Side-chain chemistry of a minibinder against 2'-deoxynucleoside 5'-phosphate N-hydrolase 1

The site on 2'-deoxynucleoside 5'-phosphate N-hydrolase 1 posed a problem of mixed chemistry. Hydrophobic side chains from a helix and several strands lay among charged and polar groups, so a binder had to cover greasy surface without stranding those groups away from water. Every statement about binding here rests on computed structures and outcomes rather than on experiments.

Target sequence: MNIYFCGSIRGGRQDVNIYQRIVKQLQKYGNVLTEHVSYDSLSDKGEDFVLNGDKAIHDRDMKWLMMSDVIVAEVTQPSLGVGYELGHAMAMKKRVLCLFRPSSGKVLSAMIRGASSNSLFQINMTMNVMIPRRG

Starting 72-residue minibinder: SEAERERIRAAFRQIMARSRRILLEIPDLSLEEREDMVLAFLIGRAILRLNGGEVSPENERMYEKLQRLISQ

A model of the two together, with the target as the first chain:
Amino acid sequence: MNIYFCGSIRGGRQDVNIYQRIVKQLQKYGNVLTEHVSYDSLSDKGEDFVLNGDKAIHDRDMKWLMMSDVIVAEVTQPSLGVGYELGHAMAMKKRVLCLFRPSSGKVLSAMIRGASSNSLFQINMTMNVMIPRRG
Amino acid sequence: SEAERERIRAAFRQIMARSRRILLEIPDLSLEEREDMVLAFLIGRAILRLNGGEVSPENERMYEKLQRLISQ
Repeated sequence: MNIYFCGSIRGGRQDVNIYQRIVKQLQKYGNVLTEHVSYDSLSDKGEDFVLNGDKAIHDRDMKWLMMSDVIVAEVTQPSLGVGYELGHAMAMKKRVLCLFRPSSGKVLSAMIRGASSNSLFQINMTMNVMIPRRG
Repeated sequence: SEAERERIRAAFRQIMARSRRILLEIPDLSLEEREDMVLAFLIGRAILRLNGGEVSPENERMYEKLQRLISQ
């Protein structure tokens, strides 16, 4: 099973750790395609120019999304890129899991929350209870 | 496929069995360890359901217990 994982690149160091922990769990179920753990499959032999970097990332992520059976998105940090990918995933009728951390103090987008269904698009508030409490 | 769904069920059962043992034997889990257990359940449940599987009532009750432990 191929799993595409995406999350905001703007979330800072804590979000990077959370994303890596999510990917580690997903790897128990299949091959995880993502920019958030490793670029070992991405060659860096000078064919990535600054101008081509964004296009290469977009096209790679779209190909990963297309070949995946399940899409998992961490949606706590607002991201136009993640929203764009979720829009494509829904249009392709992919199975989607969104993970949101309510205790982050952030508000889940109404567009994402309204997409929730029983079968193809699921939103889990599970990471709400995983955020550290103040002693 | 049925083979893939059974592999997913087996992985989830092992994760949940480990979680039960840890909760019974190691009450002073770090916050990160507790978060990882909840995350493991949530991802496993979601992957099962997206692939046509179901989570047992016992595992749903254990998830509720895990969430209370983090909320305290």

The binder's second helix supplied most of the starting interface. Its Glu35 and Asp36 formed salt bridges with target Arg21, its Leu39, Ile43 and Ile47 lay along the target helix, and its Leu50 reached target Arg95, Val96 and Gln122. Each mutant was compared with its parent, the best design so far, and all mutations were in the binder.

Val38Thr with Ala40Ser, both in the second helix, was a probable wash for predicted binding. Threonine kept valine's contact with target Val129, and Ser40 gained a backbone hydrogen bond with target Tyr29. Some packing against the target helix was lost elsewhere, perhaps cancelling any benefit.

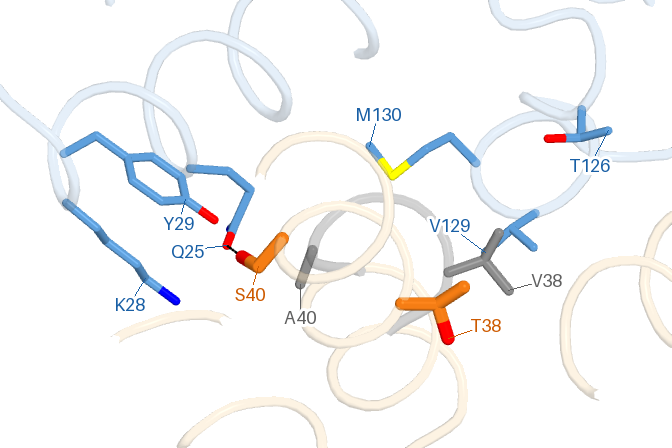
Ala40Ser and Val38Thr near target Gln25, Tyr29 and Val129, with old side chains gray, new ones orange and target residues blue. Dashes in these pictures mark polar contacts in a single prediction; some don't hold up in repeat predictions, and the text doesn't count them.

The Leu50Ala and Ile70Ala mutant was classified as neutral for predicted affinity. The binder shifted, with Ala50 touching target Val70 and Arg95, while Ala70, in the third helix, exchanged target Val129 for Met125 and Met127. New contacts may have compensated for the trimmed side chains.

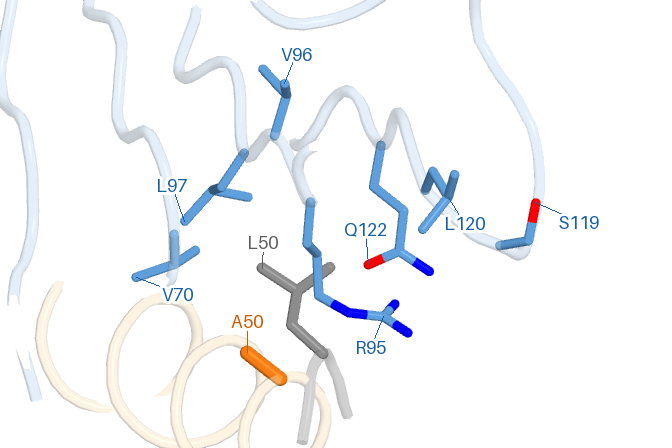
Leu50Ala near target Val70, Arg95, Val96 and Gln122.

Modeling suggested that, upon Leu42Phe, Arg49Trp and Ser71Asp, the binder retained its affinity. Phe42 traded target Thr126 for Leu99, Asn124 and Met127, and Trp49 lay against target Asn118 and Gln122. Binder Leu50 lost its own contact with that glutamine and Asp71 found no partner, so the added bulk seemed mainly to redistribute packing.

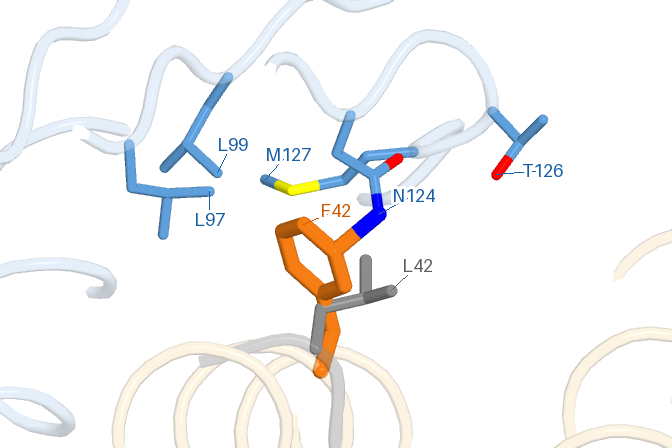
Leu42Phe near target Leu99, Asn124, Thr126 and Met127.

Introducing Ser71Glu and Gln72Asp left predicted affinity about the same. These C-terminal positions had at most grazed the target, and neither new carboxylate engaged it steadily.

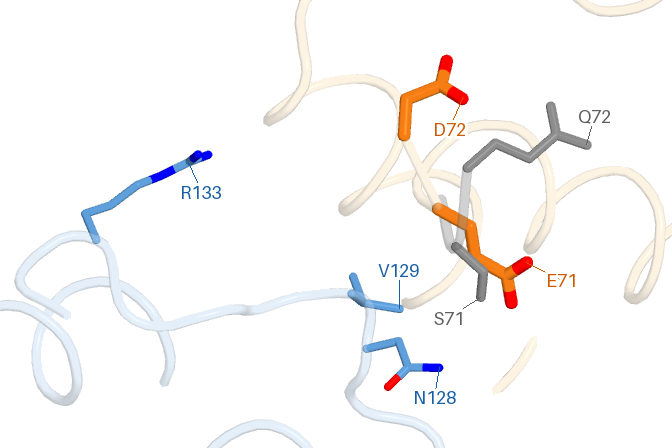
Ser71Glu and Gln72Asp near target Asn128, Val129 and Arg133.

Arg7Glu with Ile43Gln was a large predicted impairment, and no reliable complex emerged. Binder Arg7 had made no lasting contact, whereas Ile43 had nestled among target Ile22, Gln25, Leu26 and Tyr29. Burying a polar amide there was the likelier cause, although the mutations were not separated.

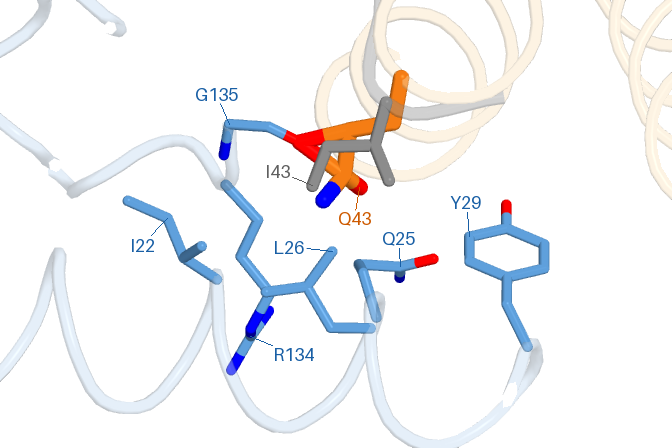
Ile43Gln near target Ile22, Gln25, Leu26 and Tyr29.

The Gly44Phe and Gln72Trp mutant was classified as sharply reducing predicted affinity, and its placement was uncertain. Binder Gly44 had just brushed target Tyr29, while Gln72 had no steady partner. Glycine lets a helix approach a surface closely, so a phenyl ring may simply have had no room.

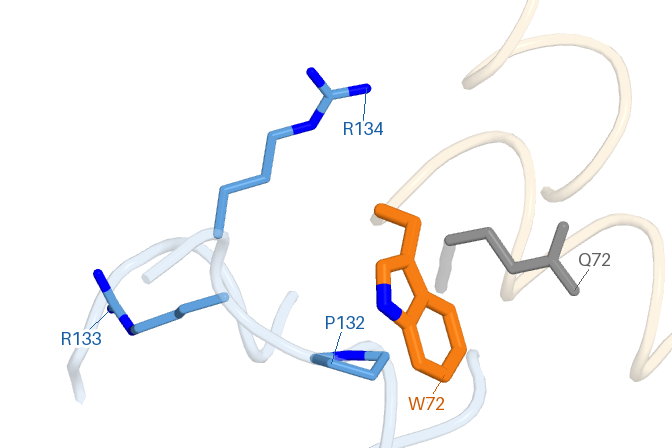
Gln72Trp near target Pro132, Arg133 and Arg134.

Upon Arg45Leu and Ile47Val, the binder was predicted to lose much of its affinity. Its Ile47 had rested on target Tyr29, and Arg45 had not engaged the target. Valine may have loosened that packing, or leucine disturbed the binder itself, but without a trustworthy bound model the contacts did not explain so large a loss.

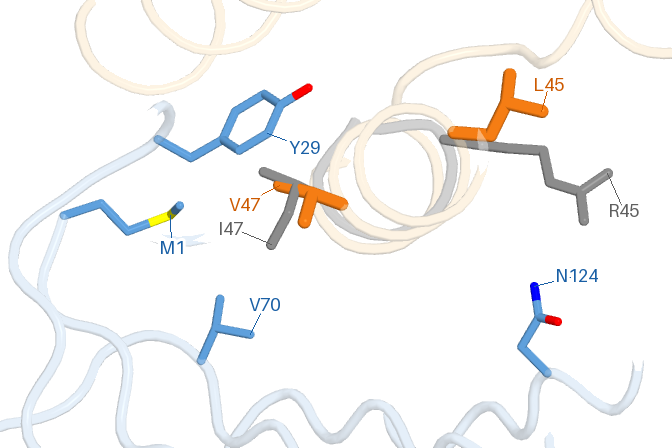
Ile47Val and Arg45Leu near target Met1, Tyr29, Val70 and Asn124.

Introducing Ala11Trp, Leu39Met and Leu50Thr greatly lowered predicted affinity and left the docking unresolved. Binder Ala11 had faced target Tyr29, Leu39 had bridged the target helix and Met127, and Leu50 had lain by target Val96. Crowding by tryptophan, methionine's flexibility and threonine's poor helix propensity were all plausible causes.

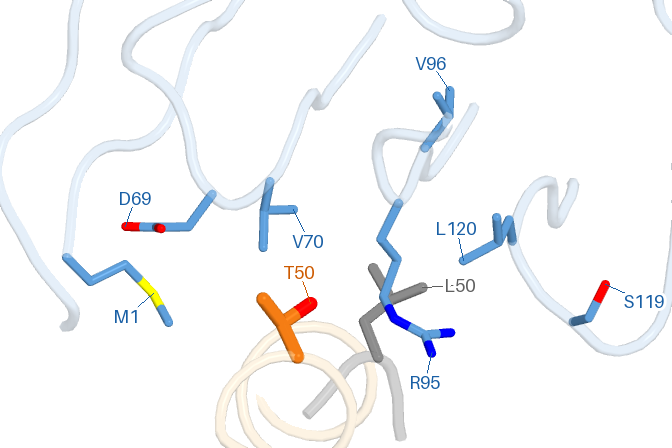
Leu50Thr near target Val70, Arg95, Val96 and Leu120.

Glu35Phe, Leu39Asp and Ile47Val together were a severe predicted impairment, with no convincing bound arrangement. They removed a salt bridge to target Arg21, put a charge where leucine had covered target Ile22, and again shortened a side chain beside target Tyr29. Any of these could have contributed.

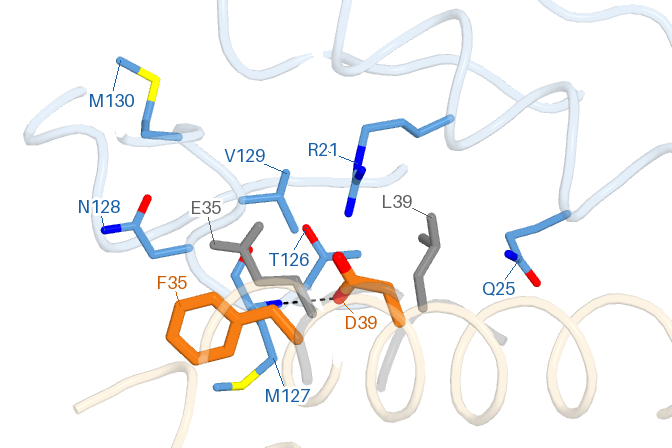
Leu39Asp and Glu35Phe near target Arg21, Gln25 and Met127.

The Glu35Thr and Ile43Met mutant fell far below the parent in computed affinity and could not be placed reliably. Threonine could not replace the salt bridge to target Arg21, and methionine, though hydrophobic, may have fitted the target helix less well than branched isoleucine.

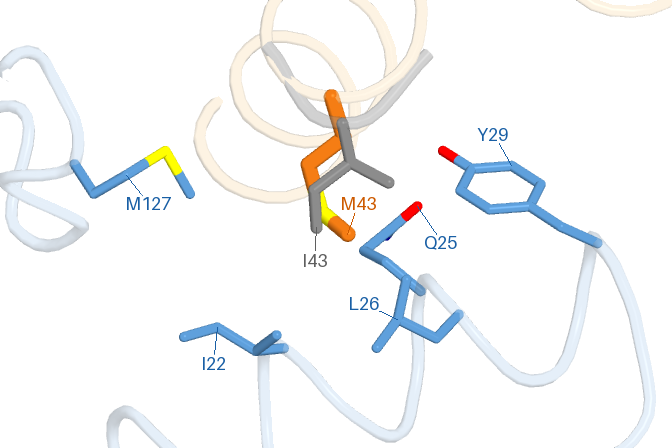
Ile43Met near target Ile22, Gln25, Leu26 and Tyr29.

Modeling suggested that Leu42Thr with Ala46Gly roughly preserved affinity. Thr42 exchanged target Thr126 for packing and a backbone hydrogen bond with Asn124, while Gly46 only skimmed target Leu97, where alanine had packed. Binder Arg49 settled against target Gln122, possibly offsetting that loss.

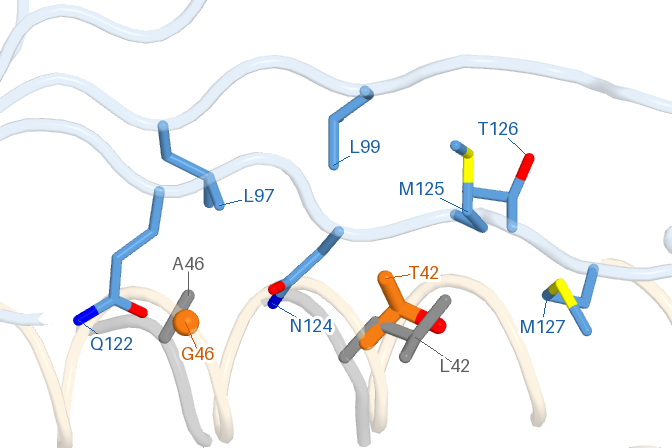
Leu42Thr and Ala46Gly near target Leu97, Gln122, Asn124 and Thr126.

Introducing Leu42Ser and Leu50Glu lowered predicted affinity steeply, leaving no well-defined complex. The leucines had covered target Thr126 and the patch around Val96, respectively. Although target Arg95 was nearby, dehydrating a glutamate there may have cost more than an ion pair could repay, and serine offered little packing surface.

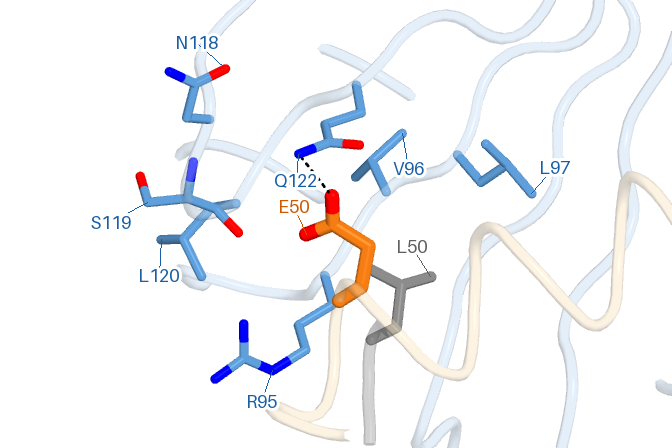
Leu50Glu near target Arg95, Val96, Leu97 and Gln122.

Glu4Met, Asp36Trp and Leu69Asp amounted to a major predicted impairment, without a credible docked structure. Binder Glu4 had hydrogen-bonded to the backbone of target Met1, and Asp36 had paired with target Arg21. Both carboxylates were removed, and Asp69 may also have unsettled the binder's third helix. The starting design remained the parent.

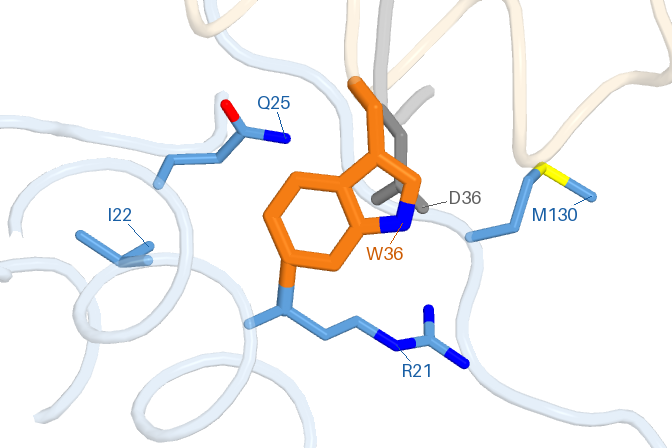
Asp36Trp near target Arg21, Ile22 and Gln25.

The Glu4Arg and Asn51Phe mutant was classified as enhancing predicted affinity and became the parent. In the first helix, Arg4 replaced the hydrogen bond to target Met1 with a salt bridge to target Asp69. In the second, Phe51 pressed against target Met1, Val70 and Arg95, which asparagine had scarcely reached. The ring plausibly buried their nonpolar surfaces, though either mutation could have carried the gain.

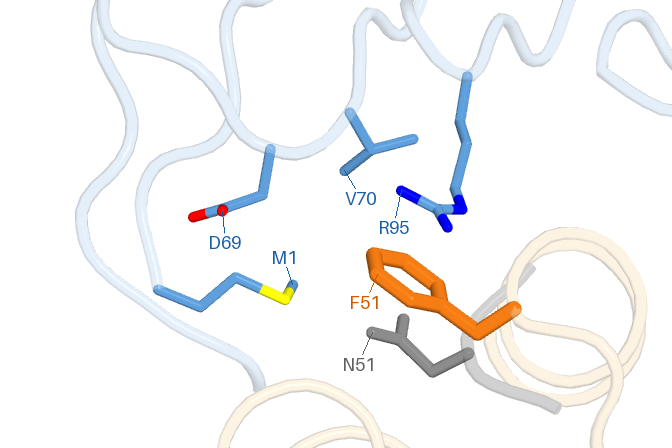
Asn51Phe near target Met1, Asp69, Val70 and Arg95.

Modeling suggested that, upon Arg5Gln and Phe51Lys, the binder lost much of its affinity. Its position 5 had no steady contact before or after, but Lys51 kept only target Met1 of the ring's partners. The binder shifted and its Arg4 salt bridge disappeared. A positive charge probably suited the space beside target Val70 and Arg95 poorly, and the parent was kept.

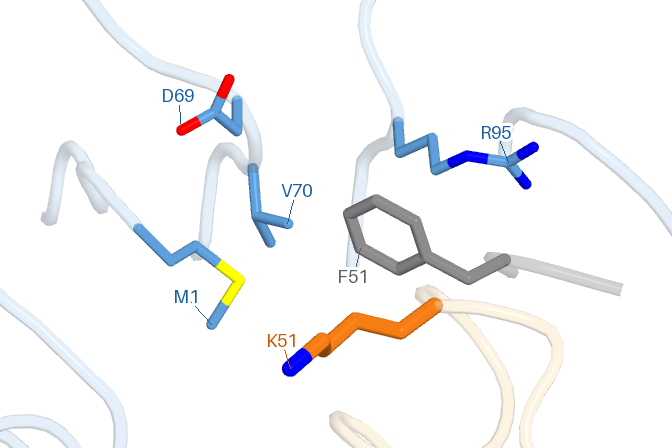
Phe51Lys near target Met1, Asp69, Val70 and Arg95.

Introducing Val38Ser, Arg45Tyr and Ile70Ala raised predicted affinity, and all three were carried forward. Ser38 gave up target Val129, and Tyr45 made no lasting contact. The binder repositioned, with Ala70 against target Met125, Thr126 and Met127, where isoleucine had only grazed the adjoining residues, and binder Tyr63 hydrogen-bonded to target Asn124. Smaller side chains may have let the third helix approach. Because Ile70Ala had brought no net gain alongside Leu50Ala, any benefit seemed to depend on its companions.

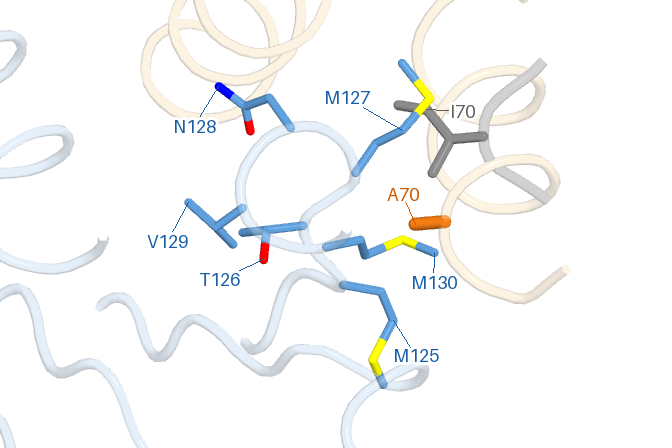
Ile70Ala near target Met125, Thr126, Met127 and Val129.

Leu31Pro with Leu50Phe was a probable improvement in modeled binding, and both were kept. Pro31 made no steady target contact and sat near the start of the second helix, where proline is often tolerated. Phe50 retained leucine's contacts and added target Val70, Leu97 and Ser119. Fuller coverage of this patch was the likelier explanation, though it was not tested alone, and the gain came despite losing the salt bridge from binder Arg4 to target Asp69.

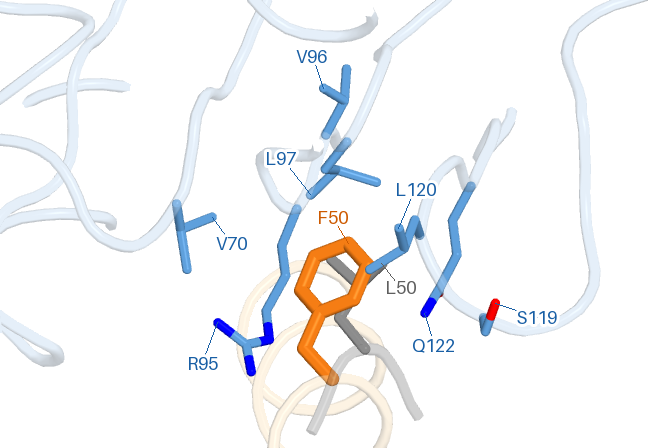
Leu50Phe near target Val70, Arg95, Val96, Leu97 and Leu120.

That mutant was the best overall and was predicted to bind far better than the start. It carried Glu4Arg, Leu31Pro, Val38Ser, Arg45Tyr, Leu50Phe, Asn51Phe and Ile70Ala.

Final sequence: SEARRERIRAAFRQIMARSRRILLEIPDLSPEEREDMSLAFLIGYAILRFFGGEVSPENERMYEKLQRLASQ

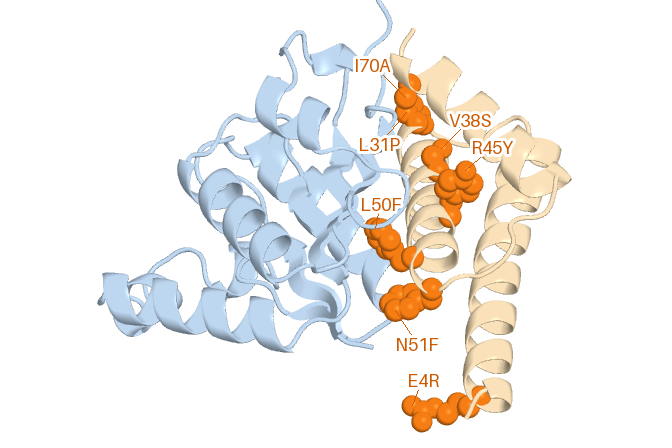
The final complex, with the target pale blue, the binder pale orange and side chains that differ from the start as orange spheres.

Overall, the predictions favored a second helix with a hydrophobic face and an acidic end. Binder Leu39, Ile43 and Ile47 covered the target helix from Ile22 to Tyr29, with small residues at 40 and 44 alongside, while Glu35 and Asp36 paired with target Arg21. Phenylalanines at binder positions 50 and 51 suited the patch around target Met1, Val70, Arg95 and Leu97. Small side chains at binder positions 38 and 70 accompanied a closer fit of the third helix against target Asn124 through Met127, and binder positions 42, 49 and 71 tolerated some variety.

The predictions argued against polar or charged residues at binder positions 39, 43, 50 and 51, bulk at 44, shortening Ile47, and removing the acids that faced target Arg21. Each of these changes came with other mutations, so the warnings remained inferences from combinations.